The target was protein AF-9 homolog (yaf9) from Schizosaccharomyces pombe.

Target sequence: MAPNTRVSKCQISRPILVGNDAKPLTKEEKEKAPTDHTHTWRIFVEGVDGEDISKWVRKVVFKLHDTYNNPTRTIESPPFEVIETGWGEFDIMVRIFFAPEAHEKALTFYHHLKLHPYGPRMEEMKASGGLVESVQYEEIVFNEPFEYTYKLLSQNPIGDGHGLAVESEPDHPFSQQLEQDEADKLDFAIQEVKKTIEMYKQQVQSLQGQKSSTPVE

Starting antibody Fv, numbered sequentially along each chain: VH: QVQLVQSGAEVKKPGASVKVSCKASGYTFTSYYMNWVRQAPGQGLEWIGVINPSGGSTWLDQKFKDRVTITVDKSTSTAYMELSSLRSEDTAVYYCARSGYVQKSGPDYFDYWGQGTLVTVSS VL: EIVLTQSPATLSLSPGERATLSCRASQSVDYSGYSYMNWFQQKPGQPPKLLIHDASDRATGVPSRFSGSGSGTDFTLTISSLEPEDFAVYFCQQYSNWPYTFGGGTKVEIK

Structure prediction before any mutation:
Amino acid sequence: MAPNTRVSKCQISRPILVGNDAKPLTKEEKEKAPTDHTHTWRIFVEGVDGEDISKWVRKVVFKLHDTYNNPTRTIESPPFEVIETGWGEFDIMVRIFFAPEAHEKALTFYHHLKLHPYGPRMEEMKASGGLVESVQYEEIVFNEPFEYTYKLLSQNPIGDGHGLAVESEPDHPFSQQLEQDEADKLDFAIQEVKKTIEMYKQQVQSLQGQKSSTPVE
Amino acid sequence: QVQLVQSGAEVKKPGASVKVSCKASGYTFTSYYMNWVRQAPGQGLEWIGVINPSGGSTWLDQKFKDRVTITVDKSTSTAYMELSSLRSEDTAVYYCARSGYVQKSGPDYFDYWGQGTLVTVSS
Amino acid sequence: EIVLTQSPATLSLSPGERATLSCRASQSVDYSGYSYMNWFQQKPGQPPKLLIHDASDRATGVPSRFSGSGSGTDFTLTISSLEPEDFAVYFCQQYSNWPYTFGGGTKVEIK
Repeated sequence: MAPNTRVSKCQISRPILVGNDAKPLTKEEKEKAPTDHTHTWRIFVEGVDGEDISKWVRKVVFKLHDTYNNPTRTIESPPFEVIETGWGEFDIMVRIFFAPEAHEKALTFYHHLKLHPYGPRMEEMKASGGLVESVQYEEIVFNEPFEYTYKLLSQNPIGDGHGLAVESEPDHPFSQQLEQDEADKLDFAIQEVKKTIEMYKQQVQSLQGQKSSTPVE
Repeated sequence: QVQLVQSGAEVKKPGASVKVSCKASGYTFTSYYMNWVRQAPGQGLEWIGVINPSGGSTWLDQKFKDRVTITVDKSTSTAYMELSSLRSEDTAVYYCARSGYVQKSGPDYFDYWGQGTLVTVSS
Repeated sequence: EIVLTQSPATLSLSPGERATLSCRASQSVDYSGYSYMNWFQQKPGQPPKLLIHDASDRATGVPSRFSGSGSGTDFTLTISSLEPEDFAVYFCQQYSNWPYTFGGGTKVEIK
């Protein structure tokens, strides 16, 4: 195998979910948990619509609060999750490692562990008996991937062709915080298509400097 | 052009708090992590923590967790770092520094830095 | 946490000479063929400036006289022929694991 060649002008994306759920401990669970713990919670990385991400994710590392035993938790097979009990909310580092043959750097997400019902969905969470979810939709974008990664992802496309190889754009079209803005901007961009020719030339020239990778705009 | 402009120097007494600001321009503020790093006079660099500006999630070095709060104001593209219960050893230049793109695979390194804010703690 | 030890602390050299700066990590900073090690230059009164990322890749605008090498726990920054503007302090920095840490620095000063 000669996996050291990258596929030019190729961008493949894959959606994932990074998040947690939590609920209050039941009476029976509280008898088995440390006295000051009030909730059980699960931090996870998983595919959308049941996609098995272990085909291209080798392991996930969750860095928990230092008060937990062995707070750096390495999960090398699905489900990529950690289940614990606790009482407080804190930030968890989530680092995703890809297959070594892909020659891709690990990718880091920060997730705030949510235990309590608050924010826009507070009433929904209270109605479910204190069951809380906090989930981020994320797009992982492979720019000019090695042939190994391209072949692997092309053999495992997601549903409607979303995330298949596309021509690169200066602003990366898929991310969680951009997805809401992008829905609005996709409609806008369709109307802007007529002026794109000059921007294409300009974008190629402008991307050789600093940059990177805030596709921005 | 990317630019990070920090608030001016501060002189504080032990036990007080300081809040340093870092105003970003020239890029989409919510697309990159923002870090805080300090440097005591004549010393090396010490990473304090990082924030994802879009959702406000933070990760702090445990040495600072009880005393540091990192926040952002998305409407002004400004990050803040507040350090409380100041001690003389907190005298340092405090830097903000941009790092990797929050939603993509790619380099995760400090590519642009603010000019630094000297915080002096003396009785 | 990963401790980075830089040596020497001070390197006194003349313009035109070759500088060799060492950084040793307390544990490996490698994964999948990448070394999660960077190098920064800092001149008096200025913030650090990124020189080398991922052990050997020069940042944009960095002259070719700067090169990085190494893997695992042992890393080297080399300046092939010192220019007057290169007399500064140099820091290594790892981002393999939290917290991110920096070395203590190597001061390159004019002899």

Nothing was measured experimentally; all structures and binding effects are computational predictions.

## Mutant 1

VH S105Y in CDR-H3 and VL D57N in CDR-L2 left predicted binding as poor as before. Neither this mutant nor the starting antibody could be placed reliably on the target, so the starting antibody remained the working design.

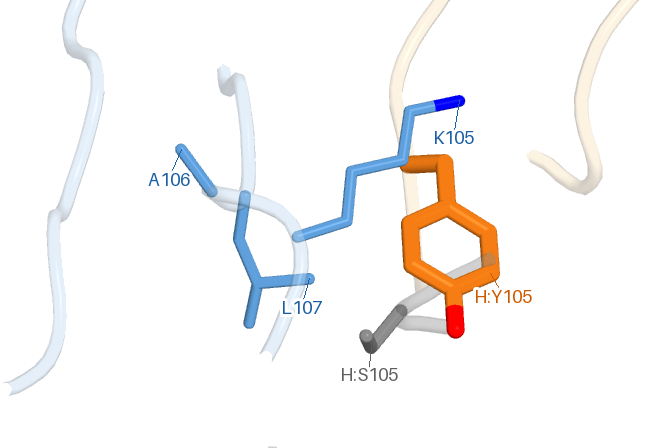
VH S105Y is shown with target K105, A106 and L107, the old side chain in gray, the new in orange and the target in blue. The close-ups each come from a single predicted structure, whose polar contacts are dashed; the discussion ignores those that don't recur across predictions.

## Mutant 2

VL G33D in CDR-L1, paired with VL D57N, was favored by the calculation. A defined complex emerged, with VL D33 lying against target H103 and hydrogen bonding to it, as a carboxylate readily does with histidine. VL N57 made no lasting contact. Both mutations entered the working design.

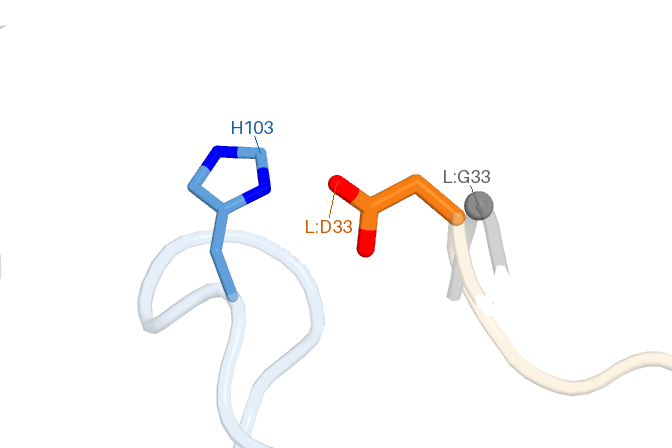
VL G33D is shown with target H103.

## Mutant 3

With VH Y33F in CDR-H1 and VL D33G, the antibody was predicted to bind worse. VH Y33 had rested on target Y110 and hydrogen bonded to the target T108 backbone. Phenylalanine lacks its hydroxyl, and the glycine removed the side chain bonding to target H103. Either loss may explain why no reliable binding mode remained.

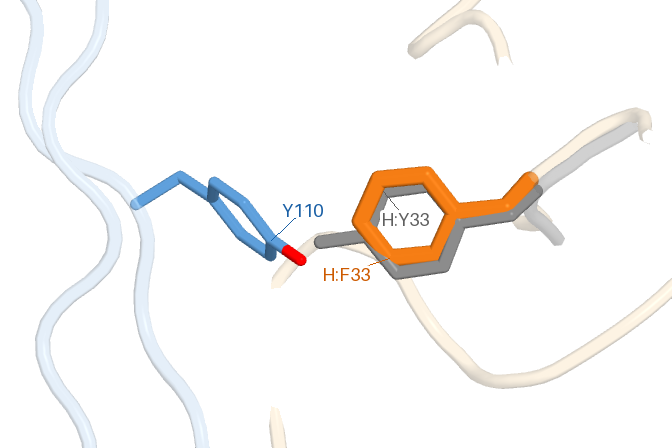
VH Y33F is shown with target Y110.

## Mutant 4

VH Y33W with VL D33G was strongly disfavored. The same two hydrogen-bonding side chains were replaced, and placement was again uncertain. The larger indole may have fitted the tyrosine's site poorly, although it was not tested alone.

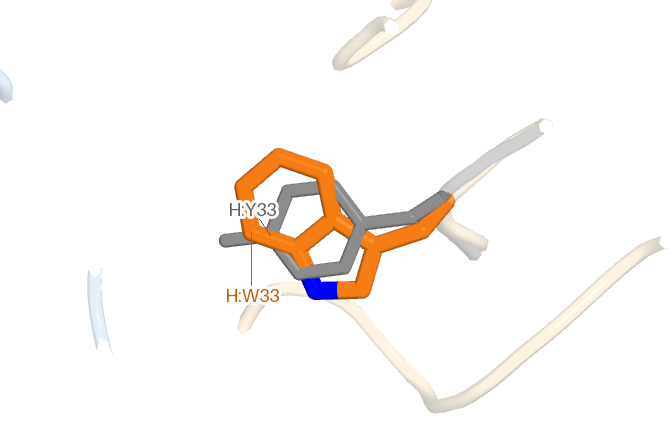
VH Y33W is shown, with no target residue near enough to draw.

## Mutant 5

The predicted effect of VH N52Y in CDR-H2 plus VL D33G was negative. VH N52 had no stable contact to lose, and the mutant gave no trustworthy complex. Added bulk could not be separated from the lost bond to target H103.

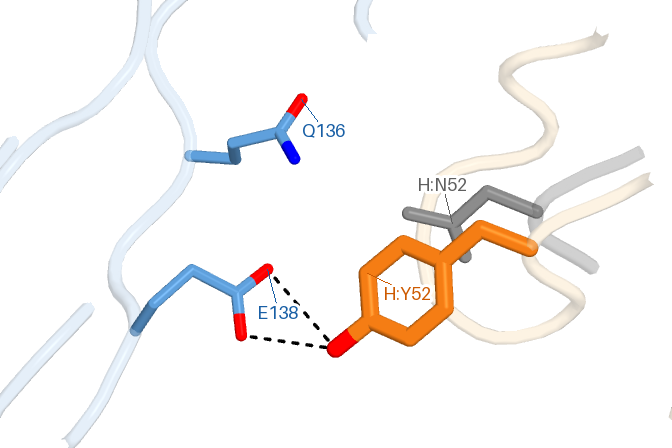
VH N52Y is shown with target Q136 and E138.

## Mutant 6

VH D108E with VL D30E, D33G, N57D and N97D was expected to enhance affinity slightly. In CDR-H3, VH D108 had only grazed the target, whereas glutamate formed a salt bridge with target R95 and a hydrogen bond to target T108, plausibly through its longer reach. VL D97 only brushed target R95, and VL positions 30 and 57 stayed unengaged. The bond from VL D33 to target H103 was lost, so it was dispensable in this combination. All five mutations were kept.

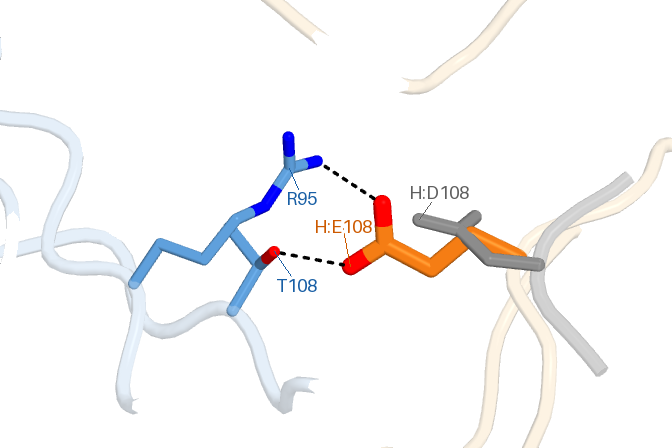
VH D108E is shown with target R95 and T108.

## Mutant 7

VH W59H, VH S105I and VL Y95K together were expected to reduce affinity greatly. VH W59 had covered target M93 and Y110, VH S105 had hydrogen bonded to target E104 and the V141 backbone, and the VL Y95 backbone had bonded to target R95. No dependable complex remained. A smaller ring on a hydrophobic patch, or a lysine near arginine, could have contributed.

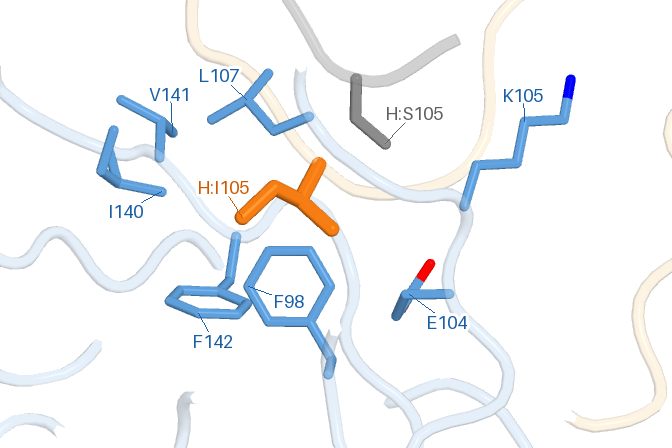
VH S105I is shown with target residues including F98, E104, L107 and V141.

## Mutant 8

The calculation slightly favored VH N35H, V50I, P107G and E108D combined with VL D57N. The antibody shifted, and VH D108 hydrogen bonded to target Y110 in place of the glutamate's links to target R95 and T108. VH I50 touched target Y110 as valine had, while the other mutated residues made little or no contact. Elsewhere, VL D97 gained a salt bridge with target K63 as VL W98 lost its backbone bond to that lysine. No single cause stood out, and the whole set was carried forward.

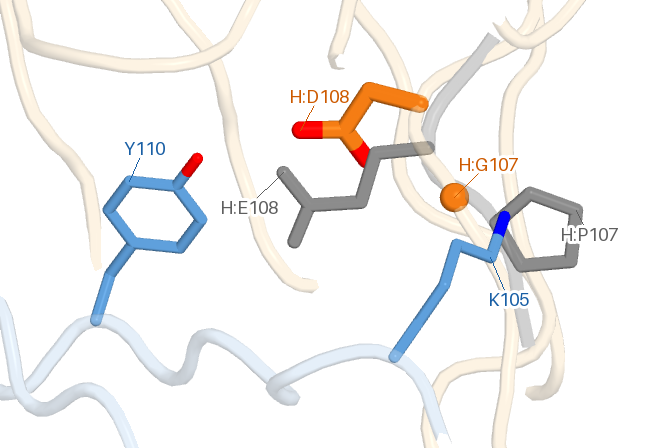
VH E108D and P107G are shown with target K105 and Y110.

## Mutant 9

VH G55R in CDR-H2 with VH S105V was disfavored. Both nevertheless gained contacts: the arginine reached target Q136, Y137 and Q191 and formed a salt bridge with E138, while the valine settled against target F98 and E104. The antibody also moved, separating VH D108 from target Y110 and VL Y31 from target K59. Those losses may have outweighed the gains, and the working design was unchanged.

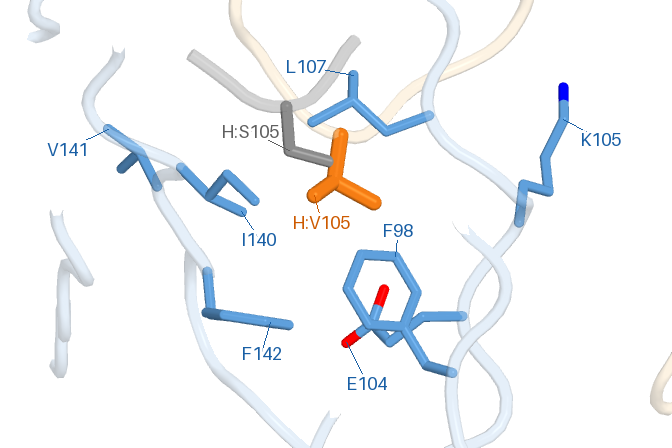
VH S105V is shown with target residues including F98, E104, V141 and F142.

## Mutant 10

A mutant carrying VH S31N, Y101L and K104T with VL Y34A was predicted to bind much worse. VL Y34 had lain across target H103, E104 and K105 and hydrogen bonded to the H103 backbone, a role alanine is poorly equipped for. VH K104 had touched target V141, and the other two positions had no persistent contacts. Losing the VL tyrosine was a plausible cause, but no reliable structure was obtained.

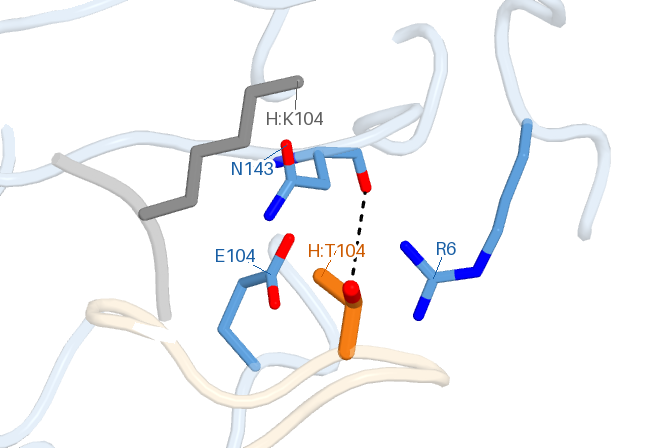
VH K104T is shown with target R6, E104 and N143.

## Mutant 11

VH H35N, I50V, G55R, V102R and Q103V had a slightly positive predicted effect. Where glycine had offered no side chain, VH R55 lay against target Q136, bonded to the Y137 backbone and paired with the negative charge of E138. VH V50 still met target Y110, and the other mutated residues touched little or nothing. As the antibody shifted, VH Y101 gained a hydrogen bond to target E138, and VL Y31 and S32 bonded to the target backbone at F98 and P100. This became the working design.

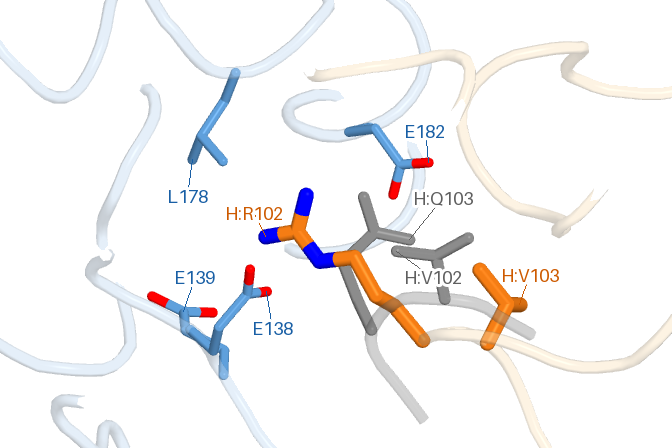
VH Q103V and V102R are shown with target E138, E139, L178 and E182.

## Mutant 12

For VH G100E with VL S32N, the predicted effect was probably negative. VH E100 found no steady partner, and VL N32 stayed against target P100 without serine's hydrogen bond to its backbone. VH Y101 also lost its bond to target E138, but new bonds formed elsewhere, leaving the explanation uncertain. The pair was not adopted.

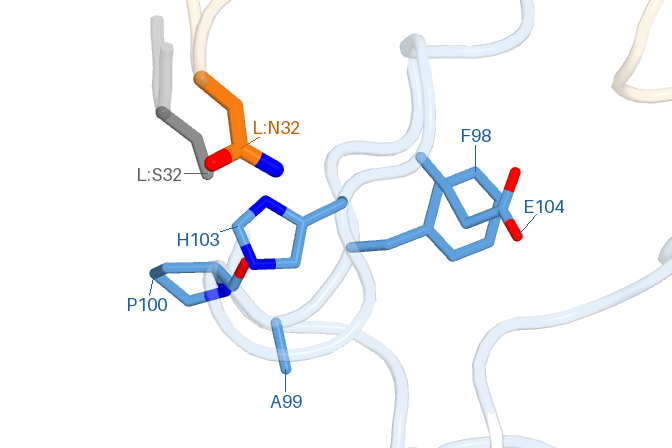
VL S32N is shown with target F98, A99, P100, H103 and E104.

## Mutant 13

VH R102G alone left predicted affinity about the same. The arginine had only skimmed target E138, E139, V141 and E182, suggesting that it gained little from its acidic surroundings. A shift brought VH T28 onto target Q176 and Q177 but cost several VL hydrogen bonds. The working design kept its arginine.

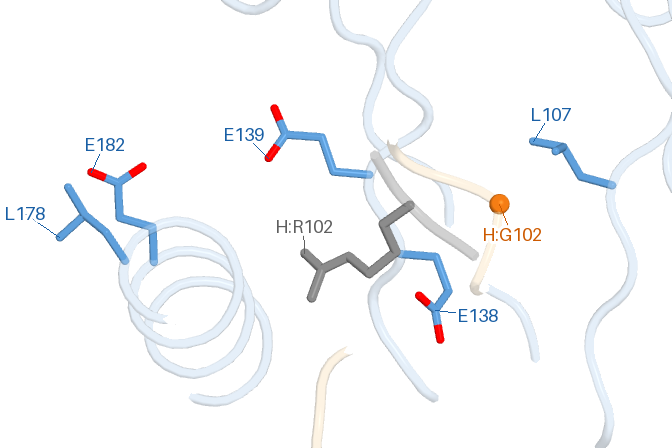
VH R102G is shown with target L107, E138, E139, L178 and E182.

## Mutant 14

VH V103I, VH S105V and VL G33D were strongly favored by the calculation. The two VH positions, previously making little or no contact, both formed backbone-to-backbone hydrogen bonds with target V141. VH V105 also nestled against target F98, E104 and F142, and VL D33 restored the bond to target H103.

Beta-branched hydrophobic residues suit extended backbones, which may have helped CDR-H3 pair with the target strand. However, VH S105V had also appeared in disfavored mutant 9, so any benefit seemed to depend on context. All three mutations were kept.

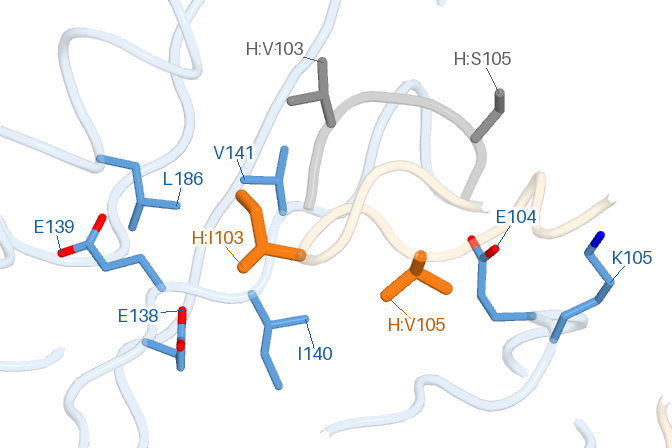
VH S105V and V103I are shown with target residues including E104, I140 and V141.

## Mutant 15

The predicted effect of VH Y32N, Y33T and K104V with VL Y34T was roughly neutral. The threonines lost the tyrosines' hydrogen bonds to the target backbone at T108 and H103. VH position 104 exchanged a salt bridge with target E182 for nonpolar contact with target V141 and P173. New bonds from VH T30 to target Q176 and E179 may have offset the losses. The working design stayed as it was.

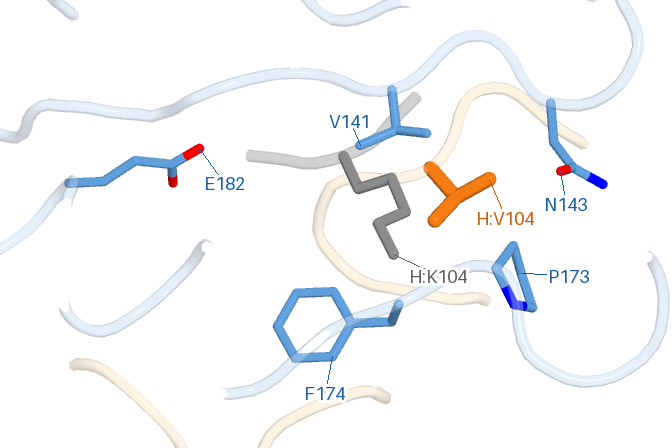
VH K104V is shown with target V141, N143, P173, F174 and E182.

## Mutant 16

With VH G100E, R102T, K104T and G107S plus VL S32N, the antibody was predicted to bind better. VH T104, another beta-branched residue, rested on target V141 in place of lysine's salt bridge, and VL N32 hydrogen bonded to the target F98 backbone. The other mutated residues made marginal contact at most. Elsewhere, VL Y100 gained a bond to target Y110. Three of these mutations had appeared in mutants 10 or 12, again suggesting that the combination mattered. All five were retained.

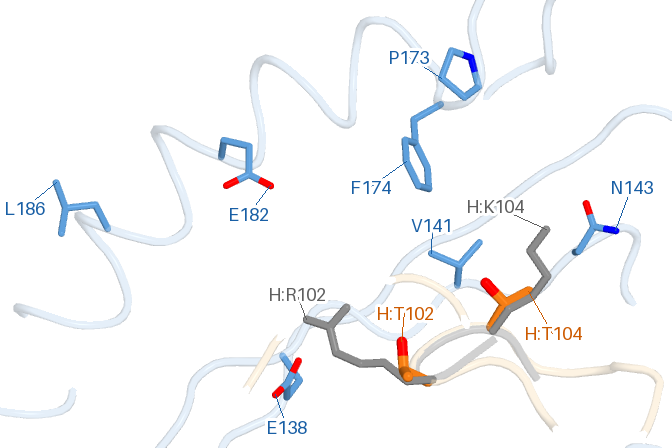
VH K104T and R102T are shown with target residues including E138, V141 and E182.

## The final design

Mutant 16 was the best overall and was predicted to bind far better than the starting antibody.

Final sequence: VH: QVQLVQSGAEVKKPGASVKVSCKASGYTFTSYYMNWVRQAPGQGLEWIGVINPSRGSTWLDQKFKDRVTITVDKSTSTAYMELSSLRSEDTAVYYCARSEYTITVGSDYFDYWGQGTLVTVSS VL: EIVLTQSPATLSLSPGERATLSCRASQSVEYNDYSYMNWFQQKPGQPPKLLIHDASNRATGVPSRFSGSGSGTDFTLTISSLEPEDFAVYFCQQYSDWPYTFGGGTKVEIK

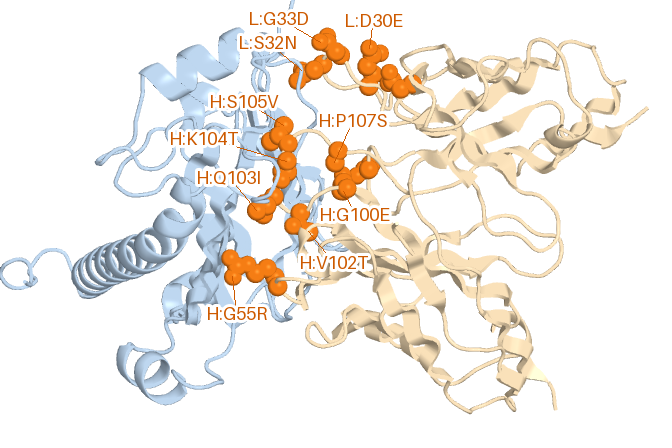
The final complex is shown with the target in pale blue, the antibody in pale orange and side chains differing from the start as orange spheres.

The predictions favored a CDR-H3 that paired its backbone with target V141, using beta-branched residues at VH 103 to 105, including a small hydrophobic side chain against target F98, L107 and F142. They also favored aromatics around target M93, R95 and Y110, supplied by VH Y33 and W59 and VL W98 and Y100. VL N32 and Y34 provided hydrogen bonds to the target backbone at F98 and H103. Complementary charges completed the interface: VH R55 with target E138, VL D54 with target K105, and VL D97 with target K63.

The calculations argued against combinations replacing VH Y33, VH W59, VL Y34 or VL Y95, which were neutral at best. They also cautioned against accepting a new salt bridge or hydrophobic contact without checking what the rest of the interface gave up.